Engineer: The target is the receiver domain of a signal transduction response regulator from Rhodospirillales, and the binder is a nanobody.

Target sequence: MAVKKTVLLVDDSRVARMMTRKMIETDRPGWQVVEAATGEEALEVYSRVLPDFVIMDVNMPGMGGLEATKRLKSVYPQAVVTLLTANIQDPVREQAEEMGVGFMSKPVRGDVLMAFLSVDEA

Starting nanobody: EVQLVESGGGVVQPGRSLRLSCAASGFTLSSTTMHWVRQAPGKGLEWIGNIKRDGSTDYNPSLKSLVTISRDDSTNTLYLQMNSLRAEDTAIYYCARDDDPWEYSYDDDDSWGKGTLVTVSS

Here is the predicted structure of the unmutated complex.
Amino acid sequence: MAVKKTVLLVDDSRVARMMTRKMIETDRPGWQVVEAATGEEALEVYSRVLPDFVIMDVNMPGMGGLEATKRLKSVYPQAVVTLLTANIQDPVREQAEEMGVGFMSKPVRGDVLMAFLSVDEA
Amino acid sequence: EVQLVESGGGVVQPGRSLRLSCAASGFTLSSTTMHWVRQAPGKGLEWIGNIKRDGSTDYNPSLKSLVTISRDDSTNTLYLQMNSLRAEDTAIYYCARDDDPWEYSYDDDDSWGKGTLVTVSS
Repeated sequence: MAVKKTVLLVDDSRVARMMTRKMIETDRPGWQVVEAATGEEALEVYSRVLPDFVIMDVNMPGMGGLEATKRLKSVYPQAVVTLLTANIQDPVREQAEEMGVGFMSKPVRGDVLMAFLSVDEA
Repeated sequence: EVQLVESGGGVVQPGRSLRLSCAASGFTLSSTTMHWVRQAPGKGLEWIGNIKRDGSTDYNPSLKSLVTISRDDSTNTLYLQMNSLRAEDTAIYYCARDDDPWEYSYDDDDSWGKGTLVTVSS
């Protein structure tokens, strides 16, 4: 039986978070899912919860996912993050590689999501 | 009270077209992003597309050529036009409101309708 983990979902779309949460709950029963609606909130929640995985939408009001990830990785280099974007153009991919984080396109596909959640050393 | 009621489902033959409706009350459709989502028997939720406040649309790339989302602000009704229907399009179709990014309820919420069943059968 795999170790139960915690996933932080960050997206300003409640519908997007609900769909991703449902995928996780179905294929990782017993895992904890916590949510944030902005990059600023994500940073606060991360410091309090220390989740095992972060799924970070790029396009959000305020700070946005790229800046939030940059700040997160600067404080917690061990953070396991993937960026979500509807626009998979090269600039976002390059920034994800530069920060040492994952990258996936929207809409979230179950197989891609589960591959991300299987990337661990534990 | 916010309410979303989908209609227009039923049994259709493969290759036919079908238009689904989503009647909204308690809020104005153009005040938020609206989504269509579906769930096939035994499958997870699949995002179909959205229509944003300004009327612009985004679609799941796998469905883009088969669906069109529109909105009639005078009747406060959201539509999903589906063409060239296939057996794999058999699903319950839901409309959903992306209204409050800070709502983190795990259970029921009033941002989704009860759905309308489309069965594509020869």

What is the site like?

Analyst: It is mostly helical, with the target's hydrophobic V15, M18 and M19 beside its positively charged R14, R17, R21 and K22. The nanobody meets it mainly with framework side chains and an acidic CDR3. Numbering is sequential along each chain, not an antibody scheme. All structures and binding changes here are computed, not measured.

Engineer: What does the binder replacement Y104->T do in CDR3?

Analyst: It is expected to reduce affinity. The tyrosine rests against target R17 and E35 and hydrogen bonds to E41 and the backbone of A37. Threonine probably cannot span those partners, though this candidate has no reliable pose. The start remains the running best.

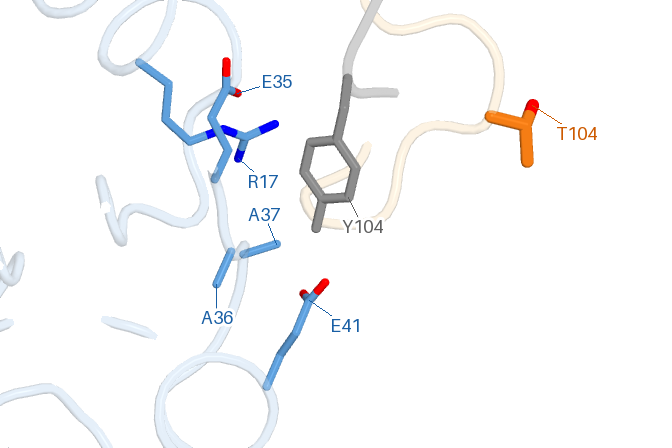
Y104->T on the earlier pose, with the old side chain gray, the new one orange, and target R17, E35, A36, A37 and E41 blue. Throughout, dashed lines are the polar contacts of just the one model drawn; the description keeps to bonds found in a majority of the models.

Engineer: And D100->S with Y106->T, in the same loop?

Analyst: Predicted affinity decreases sharply, so both are dropped. Binder D100 only grazes target R14, while Y106 lies against target R21. The new arrangement is uncertain, and neither replacement can be blamed alone.

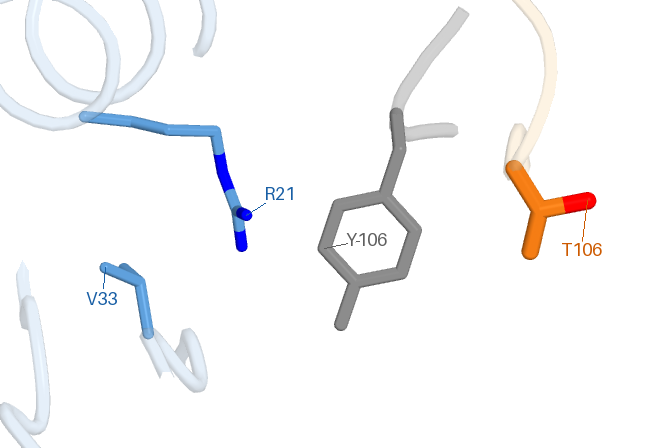
Y106->T on the earlier pose, beside target R21 and V33.

Engineer: What about D107->Y with S111->G, further along CDR3?

Analyst: This is expected to be a much weaker binder. Beforehand, binder D107 has no stable partner and S111 just brushes target R14. Those sparse contacts do not explain the loss, and the candidate cannot be placed reliably.

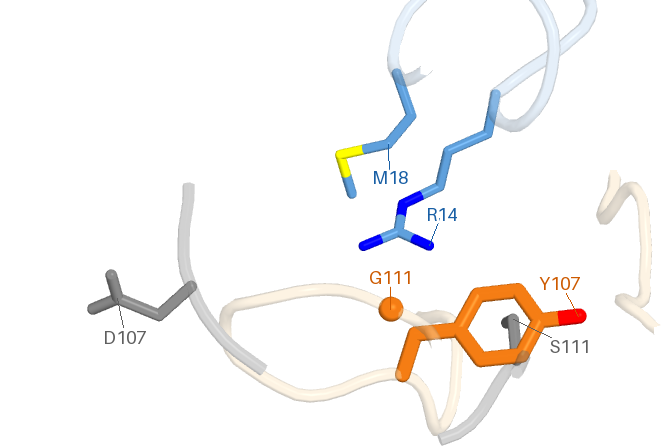
D107->Y and S111->G on the earlier pose, with target R14 and M18.

Engineer: How does D100->P fare?

Analyst: The modelled interaction gets stronger, making this the running best. Proline gives up the aspartate's faint touch on target R14, and the pose shifts. Binder D99 now leans on R14, and binder R97 makes a backbone hydrogen bond to it, although their positive charges come close. Binder P101, W102 and E103 lose contacts with target R17, A37 and R14, respectively. Proline restricts the backbone, so it may favor a loop shape that fits better.

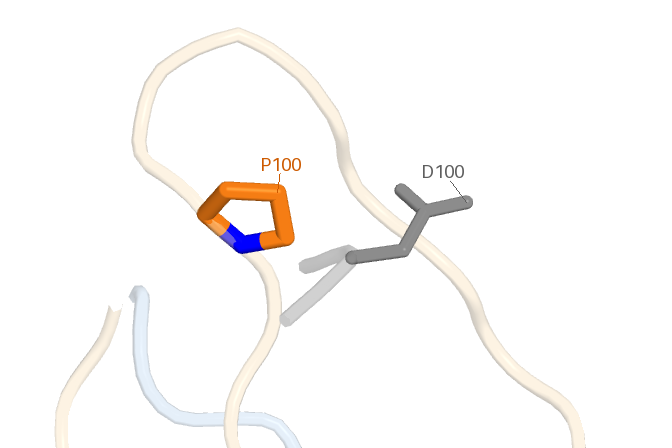
D100->P, with the old binder laid onto the new pose and no target residue near enough to draw.

Engineer: From there, what does Y104->S do?

Analyst: It is expected to reduce affinity greatly, so tyrosine stays. In the shifted pose, the ring sits against target D12, A37 and T38. Serine may offer too little surface there, but its placement is uncertain.

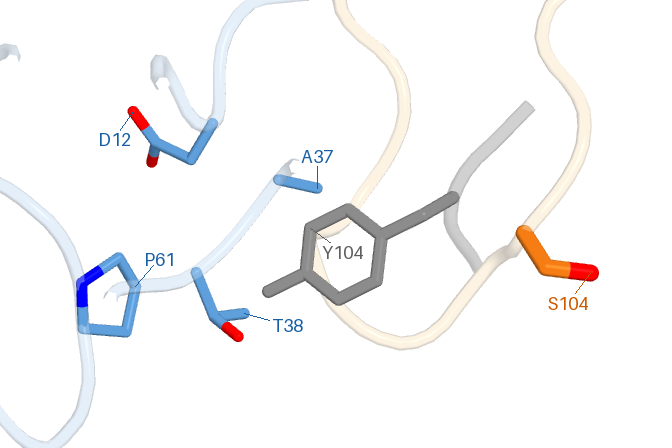
Y104->S beside target D12, A37, T38 and P61.

Engineer: And L29->I in CDR1 with S111->A?

Analyst: Predicted affinity increases, and both join the running best. Binder position 29 has no lasting target contact either way, while alanine at 111 lies against target R14 as serine does. Elsewhere, binder D108 gains a salt bridge to target K22, and binder S105 loses a hydrogen bond to R14. The new charge pair may help, but neither replacement is isolated.

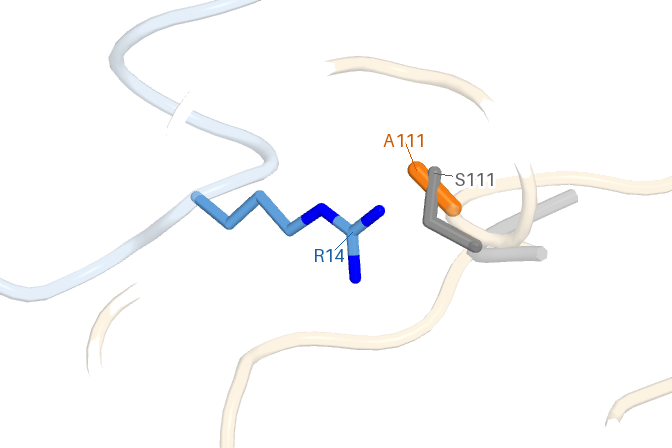
S111->A beside target R14.

Engineer: What about D99->G in CDR3 with the reversal A111->S?

Analyst: The modelled interaction gets much weaker, and neither is kept. Binder D99 both packs against target R14 and forms a salt bridge with it, whereas glycine hardly reaches it. R14 gains hydrogen bonds from binder S111 and the S105 backbone, plus a salt bridge from E103, apparently without compensating. Lost charge or a looser loop could matter, as could the reversal.

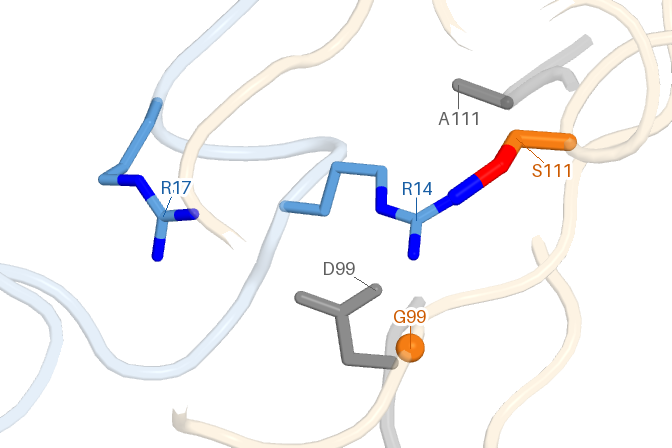
D99->G and A111->S with target R14 and R17.

Engineer: How about E103->D, also in CDR3?

Analyst: That candidate is expected to be a far weaker binder. Binder E103 has no consistent target contact, and the aspartate version has no dependable pose, so contacts leave this unexplained.

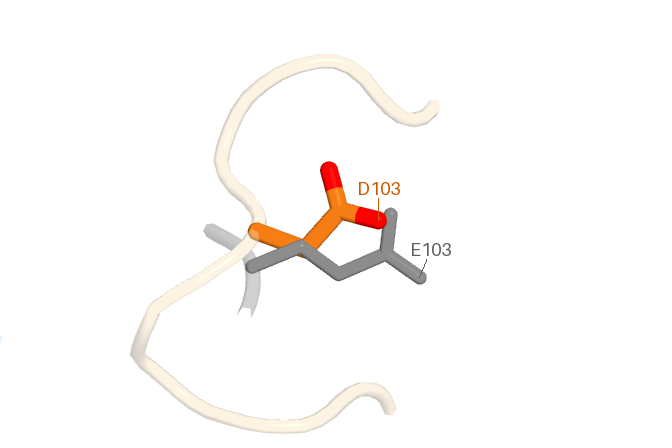
E103->D, with no target residue near enough to draw.

Engineer: And D108->E in that loop?

Analyst: Predicted affinity decreases. The aspartate touches target M18 and forms salt bridges with R21 and K22, while glutamate holds none of these. The charge is unchanged, which suggests that the shorter side chain is what positions it between the basic residues.

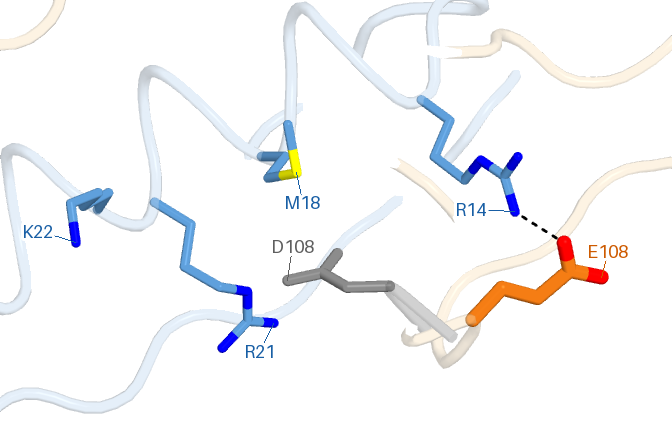
D108->E with target R14, M18, R21 and K22.

Engineer: What happens with D98->G, early in CDR3?

Analyst: It is expected to reduce affinity substantially. The aspartate nestles against target S13 and V15, hydrogen bonding to S13 and the backbone of R14 and V15. A short carboxylate suits the exposed backbone amides at the start of a helix. Glycine cannot supply one, a likely cause, though no trustworthy pose confirms it.

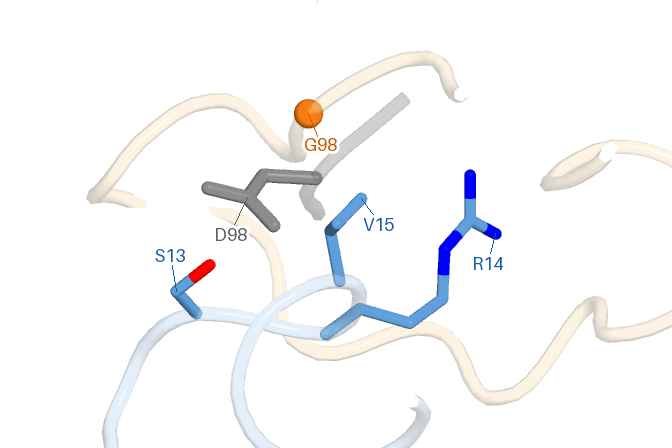
D98->G with target S13, R14 and V15.

Engineer: What does Y104->T do on the present running best?

Analyst: Here it is expected to enhance affinity, and it is carried forward. Tyrosine now lies against target A37 and T38, while threonine only skims A37, so contacts do not explain the gain. The tyrosine no longer makes its starting hydrogen bonds, which may be why replacing it turns out differently. Given serine's poor result, threonine's branched shape may matter, though those backgrounds also differ.

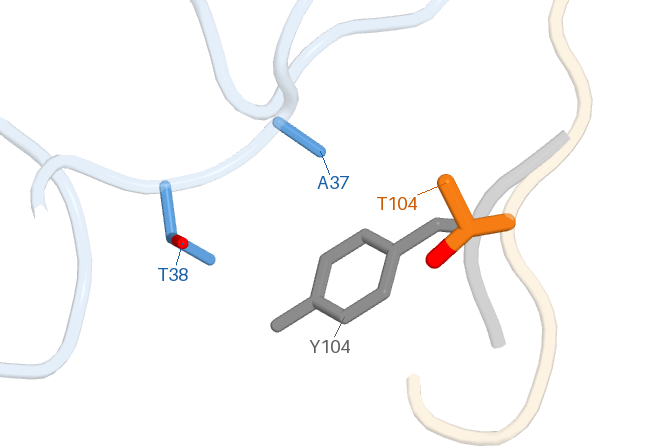
Y104->T beside target A37 and T38.

Engineer: And D98->E together with D108->S?

Analyst: Predicted affinity decreases steeply, so the pair is dropped. In a shifted pose, binder E98 lies against target R14 and M18 without the aspartate's hydrogen bonds. Binder S108 hydrogen bonds to target E25 instead of bridging to R21 and K22. Either loss could contribute.

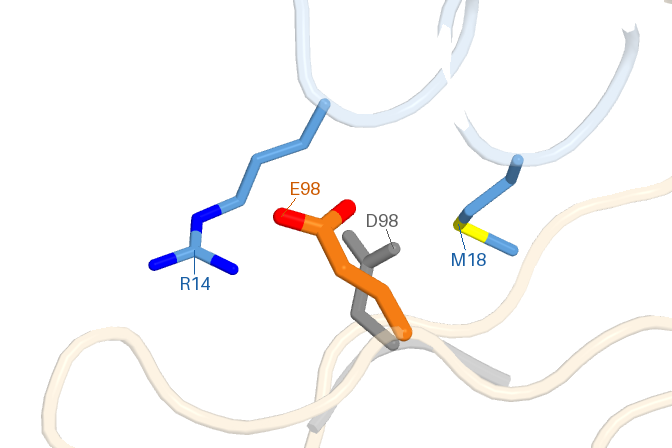
D98->E near target R14 and M18, with the old binder laid onto the new pose.

Engineer: How does A96->V fare, at the base of CDR3?

Analyst: The modelled interaction gets far weaker. Alanine fits against target V15, and valine may crowd that spot, although the candidate's geometry is unresolved.

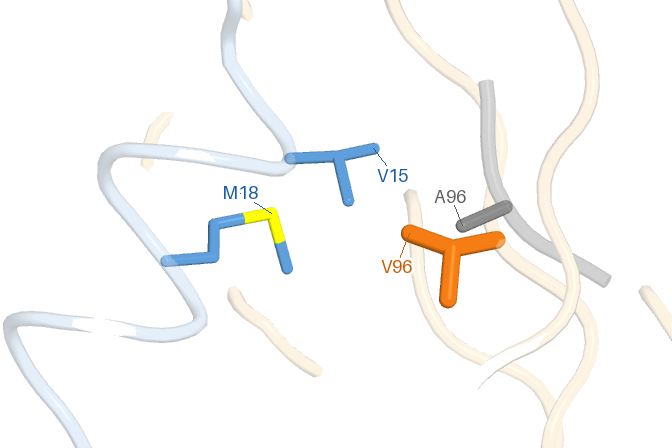
A96->V with target V15 and M18.

Engineer: And R97->L next door?

Analyst: It is expected to be a much weaker binder. Binder R97 sits near the like charge of target R14, so removing that repulsion might seem helpful. The contacts do not explain the result, and there is no reliable new pose. Arginine might instead support the acidic loop's shape.

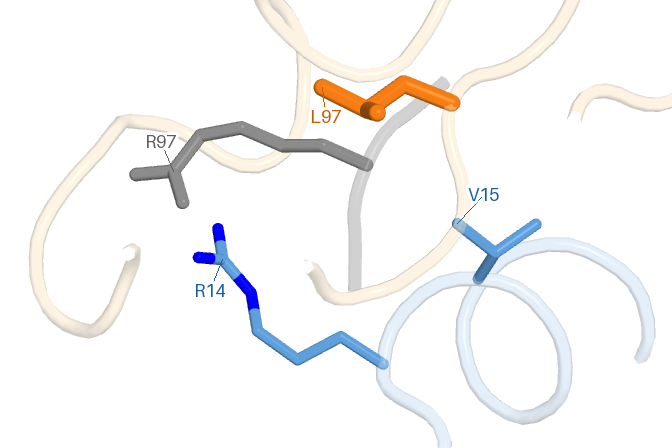
R97->L with target R14 and V15.

Engineer: What about H35->M in CDR1 with D98->E?

Analyst: The pair is expected to reduce affinity greatly and is not kept. The pose moves, and methionine meets target M18 where histidine meets V15. Binder E98 touches V15 and bonds to target R14 through its own backbone, but the aspartate's hydrogen bond network is gone. Both candidates containing D98->E lose that network, which is suggestive, though neither isolates it.

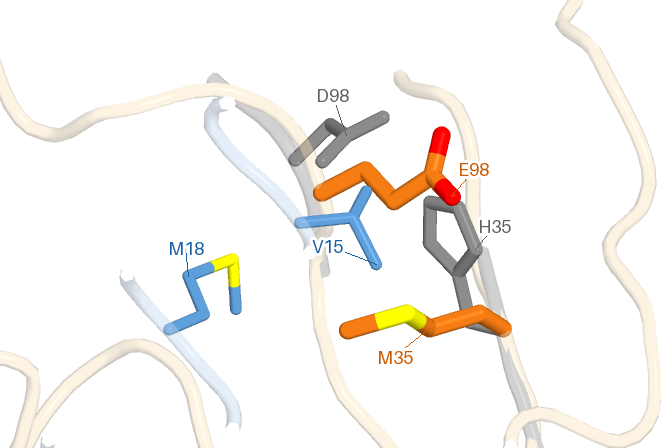
D98->E and H35->M near target V15 and M18, with the old binder laid onto the new pose.

Engineer: Which candidate ranks best overall?

Analyst: The one carrying L29->I, D100->P, Y104->T and S111->A. It is expected to be a far stronger binder than the start, with moderate confidence in its predicted interface.

Its sequence: EVQLVESGGGVVQPGRSLRLSCAASGFTISSTTMHWVRQAPGKGLEWIGNIKRDGSTDYNPSLKSLVTISRDDSTNTLYLQMNSLRAEDTAIYYCARDDPPWETSYDDDDAWGKGTLVTVSS

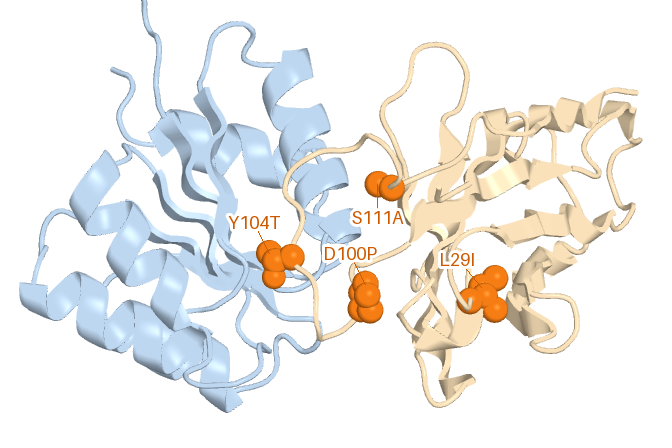
The whole final complex, with the target pale blue, the binder pale orange and side chains that differ from the start as orange spheres.

Engineer: So what does this target want from a binder?

Analyst: The predictions favor precisely placed acids. Binder D98 hydrogen bonds to target S13 and the adjoining backbone, and binder D108 pairs with target R21 and K22. Binder D99, D107 and D110 form salt bridges with target R14, while the aromatic binder Y106 lies against target R17 and E35 and hydrogen bonds to E41.

The hydrophobic patch is covered as well: target V15 by binder H35 and a small A96, target M19 by framework V37, L45 and W47, and target M18 by framework W112.

Within CDR3, the predictions favor proline at 100, with threonine at 104 preferred only in the background that also carries I29 and A111. They argue against lengthening or removing the aspartates at 98 and 108, enlarging A96, or putting serine at 104. They also warn against assuming that R97 and E103 are free to change just because they show no attractive target contact in the best design.